The target is the transcription antitermination protein NusB from Rhodospirillales.

Target sequence: MSESDKSARHGRGKTVARRLARLAAAQALYEIEVASASPHEVVPSFVSRGFSGIVDDAESRPVDALFFEKLVLGTVGDTPTIDPMLTNALEPEFKLGRLEVLLRAILRLGAYELLSFGDVPAKVVITEYVELGRDFFSGREPALVNAVLDRLARLLREGEIADRTD

Starting binder sequence: GREEREERVRGRIRAIVRKVGKFGGLSEEEKRELFSRLESAVFDDSLPDREILRRMVAAAREYVSDPDEMELLEMFLKLQLIVMMRILA

Modelled complex:
């Protein structure tokens, strides 16, 4: 196997592992909110179970555990910064606190990743969280996620989106 | 009411069928069959959540062969079930 083939497979594996971590983080944030649970208890519970998709399955899933941990703990810890940014990016008819729990989790995670993970291109972050919205909702929610995160990216990643026409 | 909550849950089952259909290339007939199977499991009050999830995963695995897609789908199914059971509670 050539070095090029190994690099392509490694990059794909990392992409999948991070995609799984984002989904796990959305689940963790959902559970933290609906159960008023501590993120410091929820995160180790996910990790110790190997991110099992089936209850009592001890097999580890190929989730990027460090990325998952950073997403959940960072998003919760930075909520005082993130929530005002989300509120300002939402159209006036939407209130962050009135959004469906999972939709709010998706927005918070997207905002945190844009804020804190400069190594992930903004377009990739937006695409990943819009796809989560599309997966879980059939209405306007994916478009809302796209509009909000695009506005935040324009503020947080100014130089990266150099071909914007705004 | 219970009827509204059940319809919300059916909406989520439709989202599951849509995602399995995307990964597995399901025909419209296969999607209808999958919906019926998932609906029967989710609304069976005698089944514990763990068994419902196992049945949902097994049904998806009949159609989705790519291991990366199946890993994502298993975790997606778990979160959907958590949300659906909270709606029905």
């Amino acid at each position: 196997m050539s070095e090029s083939d190994k690099s392509a497979r490694h990059g794909r594996g990392k992409t999948v592992a991070r995609r799984l971590a984002r989904l796990a983080a959305a689940q963790a944030l959902y559970e933290i909110e609906v159960a008023s649970a501590s993120p410091h208890e929820v995160v180790p519970s996910f990790v110790s179970r190997g991110f099992s998709g089936i209850v009592d399955d001890a097999e580890s899933r190929p989730v990027d555990a460090l990325f998952f941990e950073k997403l959940v703990l960072g998003t919760v810890g930075d909520t005082p910064t993130i929530d005002p940014m989300l509120t300002n990016a939402l159209e006036p008819e939407f209130k962050l606190g009135r959004l469906e729990v999972l939709l709010r989790a998706i927005l918070r995670l997207g905002a945190y990743e844009l804020l804190s993970f400069g190594d992930v291109p903004a377009k990739v972050v937006i695409t990943e969280y819009v796809e989560l919205g599309r997966d879980f909702f059939s209405g306007r929610e994916p478009a809302l996620v796209n509009a909000v995160l695009d506005r935040l990216a324009r503020l947080l990643r100014e130089g990266e989106i150099a071909d914007r026409t705004d | 009411g219970r009827e509204e909550r059940e319809e919300r849950v059916r909406g989520r089952i439709r989202a599951i069928v849509r995602k399995v259909g995307k990964f597995g290339g399901l025909s419209e007939e296969e999607k209808r069959e999958l919906f019926s199977r998932l609906e029967s499991a989710v609304f069976d009050d005698s089944l514990p959540d763990r068994e419902i999830l196992r049945r949902m995963v097994a049904a998806a695995r009949e159609y989705v062969s790519d291991p990366d897609e199946m890993e994502l789908l298993e975790m997606f199914l778990k979160l959907q079930l958590i949300v659906m059971m909270r709606i029905l509670a």

Every structure and effect reported here is a computed prediction, not a measurement.

## Variant 1: L53K, L72A

With L53K in helix 3 and L72A in helix 4, the binder is predicted to be far looser than the starting design, which stays. Before the swaps, L72 rests against target R19 and L20, and L53 grazes target G53 to V55. The variant cannot be placed reliably, so lost hydrophobic contact is only a possible cause.

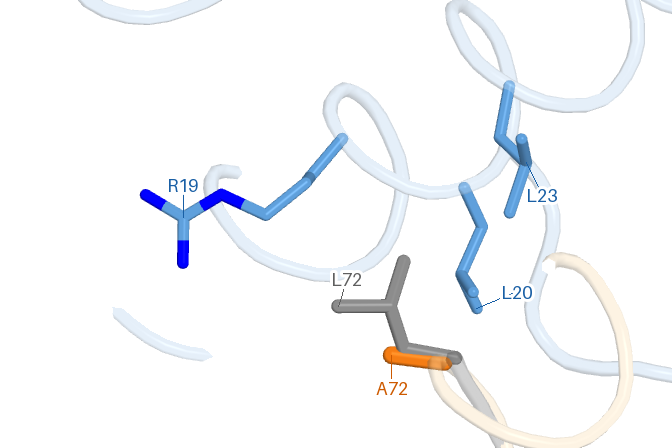
L72A laid onto the earlier pose, with the old side chain gray, the new one orange, and target R19, L20 and L23 blue. In every panel, a dashed line is a polar contact in that particular model; only those that persist from model to model count as bonds in the text.

## Variant 2: L72E, F76I

The L72E, F76I variant is predicted to bind better, and both helix 4 swaps carry forward. I76 keeps the ring's contacts with target D135 and F136 and adds L23. E72 still touches target L20, though it sits near the like charge of D135. The added hydrophobic contact may outweigh that repulsion, but neither swap is isolated.

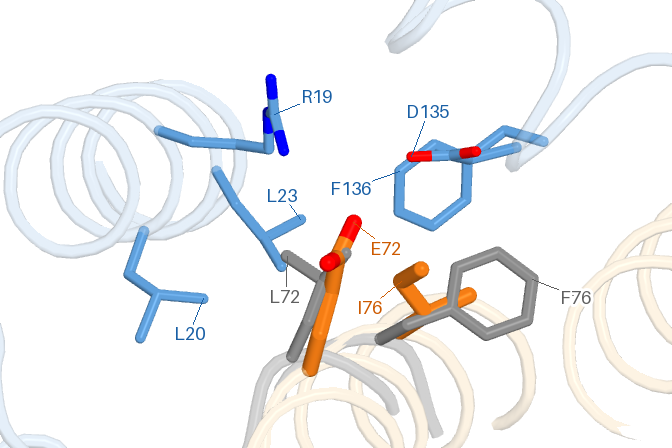
L72E and F76I with target R19, L20, L23, D135 and F136.

## Variant 3: D45P, V83L

With D45P in a loop and V83L in helix 4, computed affinity improves, and both swaps are kept. Position 45 has no lasting target contact either way, and L83 meets target Y30 as valine does. Nearby, binder R86 gains a hydrogen bond to Y30. A longer hydrophobic side chain or a stiffer loop could be responsible.

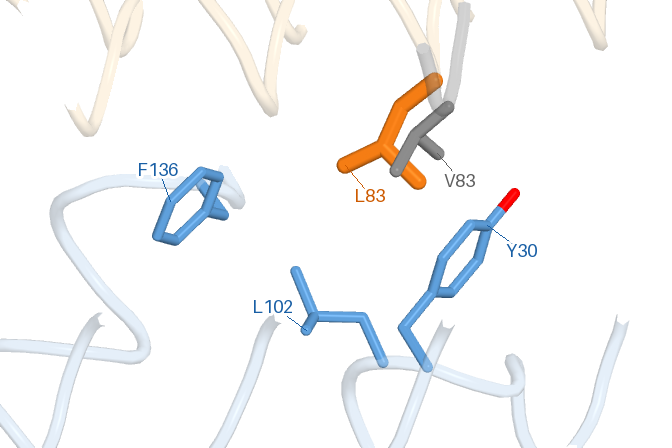
V83L with target Y30, L102 and F136.

## Variant 4: K19A, Q80I

K19A in helix 1 and Q80I in helix 4 are expected to leave the binder much looser than the best design so far. There, K19 forms a salt bridge with target D135, while Q80 hydrogen-bonds to that residue's backbone and touches F136. No dependable pose emerges, but neither new side chain can make those polar links.

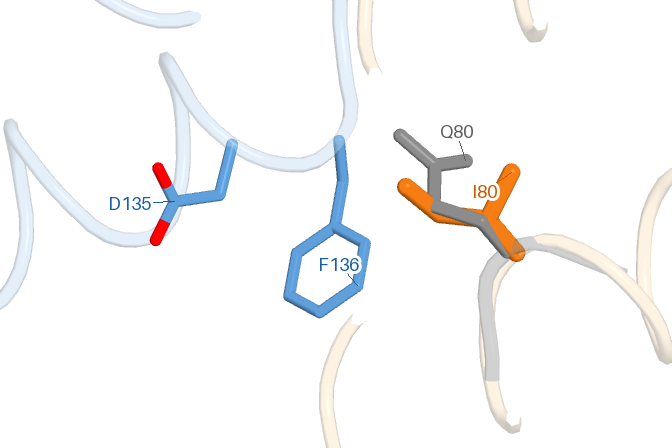
Q80I with target D135 and F136.

## Variant 5: R86F

The R86F variant is predicted to bind far worse. Near the end of helix 4, R86 lies against target Y30 and V34 and hydrogen-bonds to Y30. Phenylalanine offers bulk without that bond or the charge, a plausible cause, although the variant's placement is uncertain.

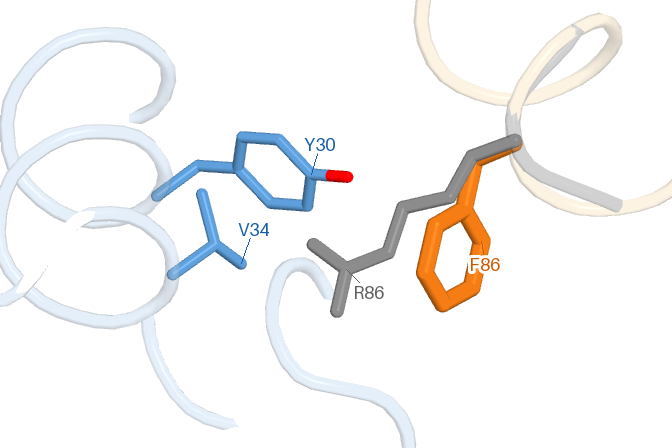
R86F laid onto the earlier pose, with target Y30 and V34.

## Variant 6: I76L

Predicted affinity falls sharply with I76L. Leucine still meets target D135 and F136 but loses L23, and binder R18 slips off target R134. The two side chains are equal in size, so the position of the branch appears to matter.

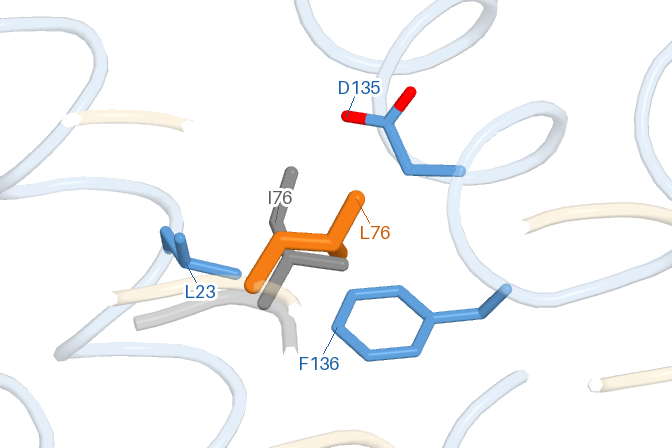
I76L with target L23, D135 and F136.

## Variant 7: E72D

E72D is predicted to make the binder far looser. Glutamate lies along target R19 and L20, whereas aspartate gives up that packing for a salt bridge with R19. Even with the like charge of target D135 no longer close, the shorter side chain fares worse, suggesting that reach matters more here than charge pairing.

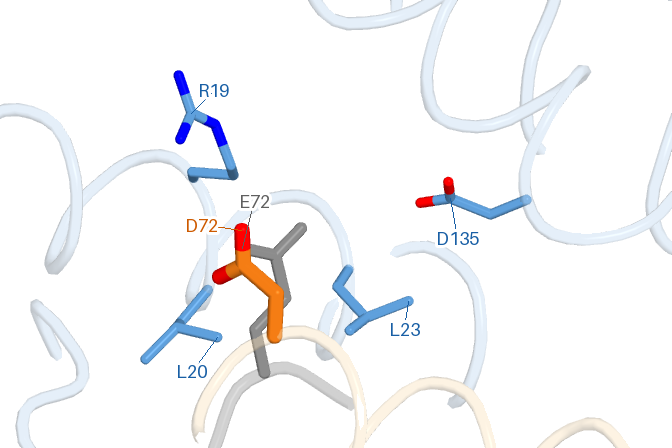
E72D with target R19, L20, L23 and D135.

## Variant 8: K22H, I82F

The K22H, I82F variant is expected to bind worse. In helix 1, histidine loses lysine's salt bridge with target E131. In helix 4, F82 settles against target Y30, which isoleucine only brushes. The ring may not repay the lost charge pair, though the two effects cannot be separated.

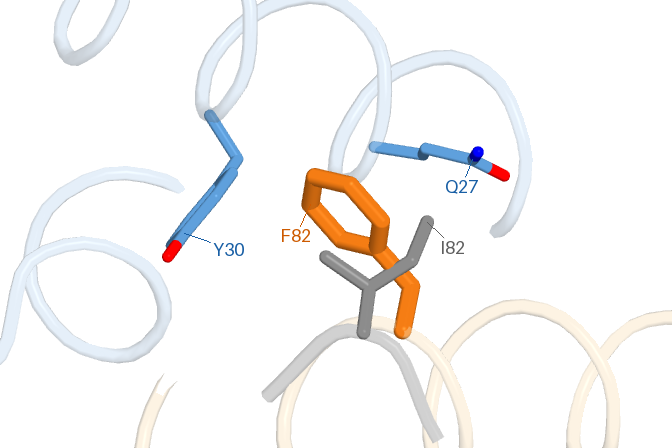
I82F with target Q27 and Y30.

## Variant 9: I76L, L83Y

Modelled affinity drops steeply with I76L and L83Y. L76 again misses target L23. Y83 keeps leucine's contact with target Y30, but binder R86 loses its hold on Y30 and V34. Since I76L alone causes a large drop, this says little about tyrosine, except that it brings no rescue.

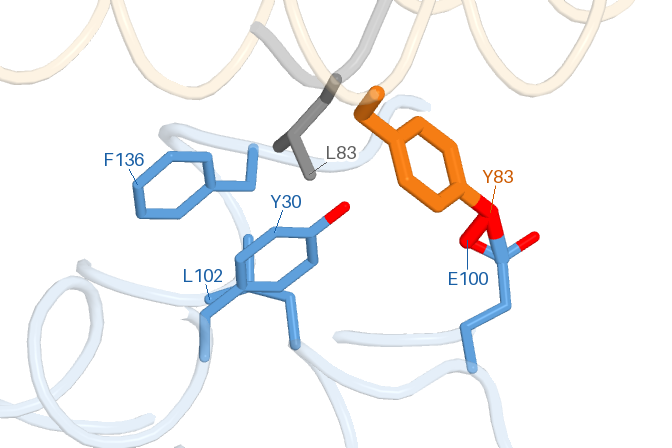
L83Y with target Y30, E100, L102 and F136.

## Variant 10: K78D

With K78D in helix 4, the binder is predicted to be tighter than the best design so far, and the swap carries forward. Both side chains touch target G53, but aspartate adds a hydrogen bond to the backbone of I54. Binder R50 also bonds to that backbone, and binder L53 gains contact with target V55. A short hydrogen-bond acceptor seems to help seat this target loop.

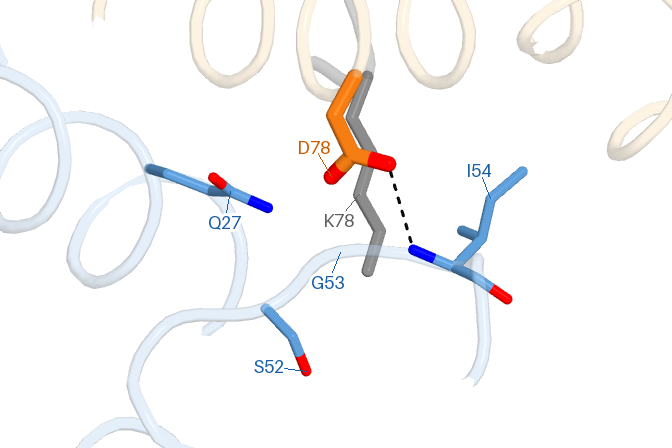
K78D with target Q27, S52, G53 and I54.

## Variant 11: M75Q, D78E

The M75Q, D78E variant is expected to bind much worse, and it has no trustworthy pose. In helix 4, M75 normally nestles among target L20, L23, A24, R61 and V63. Glutamine may be too polar for this mostly hydrophobic patch, and glutamate may be too long for aspartate's bond to target I54.

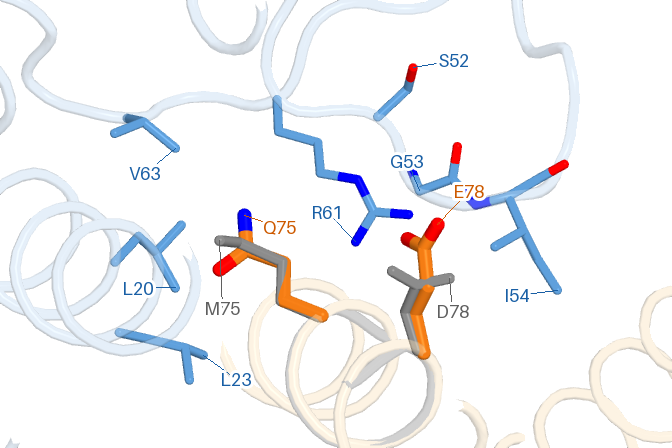
M75Q and D78E laid onto the earlier pose, with target L20, L23, G53, I54, R61 and V63.

## Variant 12: K19R, E71R

Computed affinity declines greatly with K19R and E71R. Binder R19 keeps the salt bridge with target D135 but loses lysine's packing there. In helix 4, R71 abandons glutamate's salt bridge with target R61 for target D56 and the G50 backbone. Binder R50 and L53 lose loop contacts too, so the charge reversal may disturb the fit, though it is not tested alone.

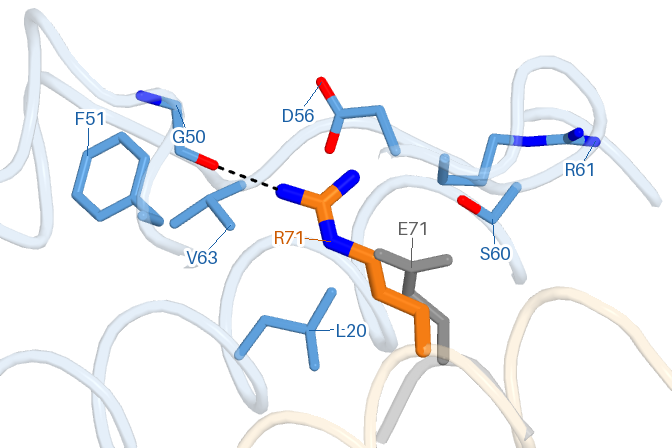
E71R with target G50, D56 and R61.

## Variant 13: D49M, E71Q

D49M and E71Q together are expected to loosen the binder. Position 49, in helix 3, makes no stable target contact before or after. Neutral Q71 touches target L20 instead of pairing with R61, and binder M75 and D78 shed contacts. This again suggests, without isolating it, a benefit from negative charge at 71.

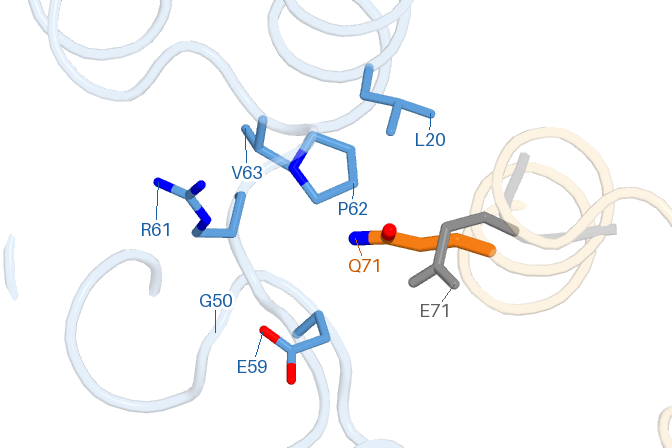
E71Q with target L20, R61, P62 and V63.

## Variant 14: L53W, L83K

The L53W, L83K variant is predicted to bind far worse. K83 keeps target Y30 and adds L102 and a salt bridge with E100, while W53 retains target V55 but loses I54. Binder R50 and D78 both lose their bonds to the I54 backbone, although D78 finds other partners. Bulk beside the loop or charge in a hydrophobic spot could each be costly.

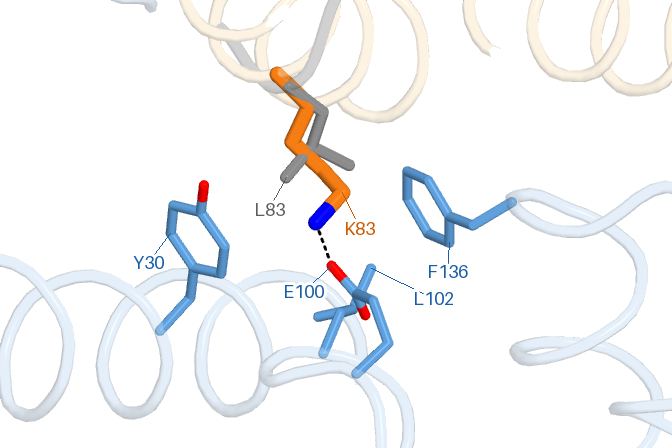
L83K with target Y30, E100, L102 and F136.

## Variant 15: D78Y

Predicted affinity declines with D78Y. Tyrosine covers more of the target, touching Q27 and I54 as well as G53, but the hydrogen bonds from binder positions 78 and 50 to the I54 backbone disappear. Those bonds appear to be worth more than the extra surface.

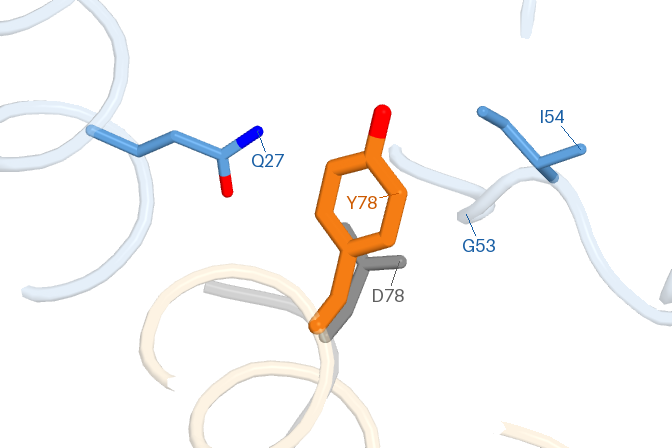
D78Y with target Q27, G53 and I54.

## Variant 16: M75W, I82N

With M75W and I82N, the binder is modelled as much looser. Tryptophan occupies most of methionine's patch, trading target L20 for F51, and N82 loses isoleucine's faint contact with target Q27 and Y30. The rigid ring may fit poorly, but the contacts do not settle the cause.

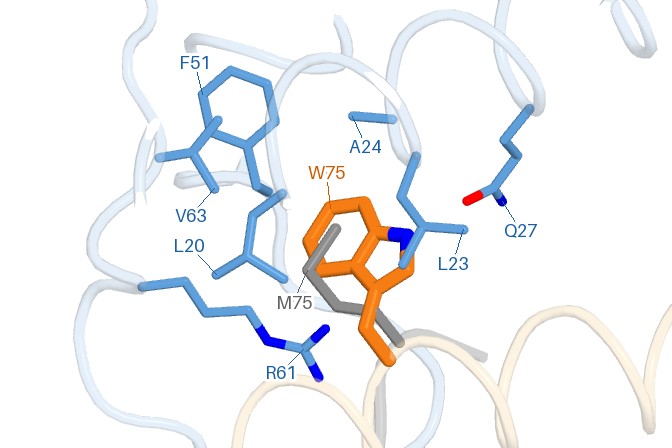
M75W with target L20, L23, A24, F51, R61 and V63.

## Variant 17: M75V

The M75V variant is predicted to bind worse. Valine keeps target L23 and R61 but no longer reaches L20, A24 or V63. Hydrophobic character alone seems insufficient without methionine's length.

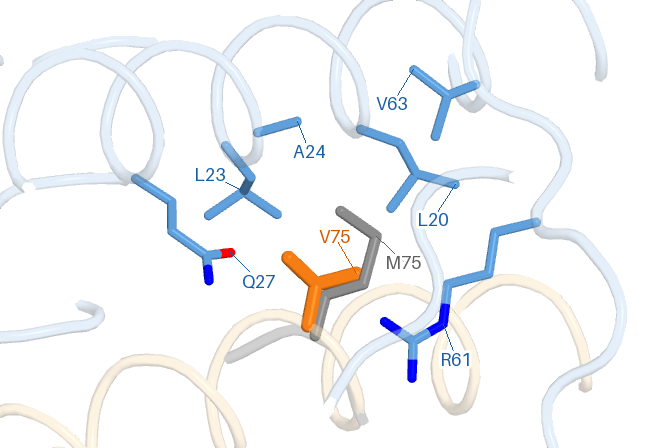
M75V with target L20, L23, A24, R61 and V63.

## Final design

The overall best is variant 10, which carries D45P, L72E, F76I, K78D and V83L and is predicted to bind far better than the start.

Final binder sequence: GREEREERVRGRIRAIVRKVGKFGGLSEEEKRELFSRLESAVFDPSLPDREILRRMVAAAREYVSDPDEMEELEMILDLQLILMMRILA

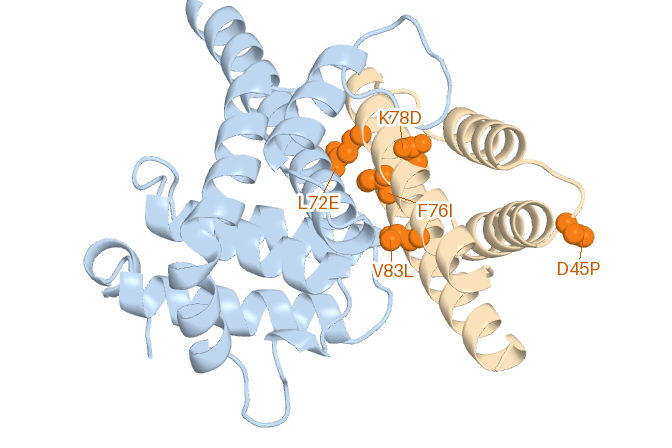
The whole final complex, with the target pale blue, the binder pale orange, and side chains that differ from the start as orange spheres.

## What this target wants

The predictions favor a closely fitted hydrophobic face on binder helix 4. Long, flexible M75 spans the target patch from L20 to V63, and branched I76 reaches target L23 and F136. L79, never varied, meets target L102 and F136, and L83 lies against target Y30.

Around this face, they favor specific polar side chains: short D78 for the target I54 backbone, longer E72 along target R19 and L20, and R86 for target Y30. Paired swaps give less direct support to binder L53 beside the target loop, to Q80 at the target D135 backbone, and to salt bridges from binder K19, K22 and E71 to target D135, E131 and R61, respectively.

The predictions argue against leucine at 76, shortening 72 or 75, and aromatic replacements at 78 or 86. Removing the negative charge at 71 also looks risky. A new salt bridge or a wider contact is no assurance of better predicted binding when it displaces existing packing or backbone hydrogen bonds.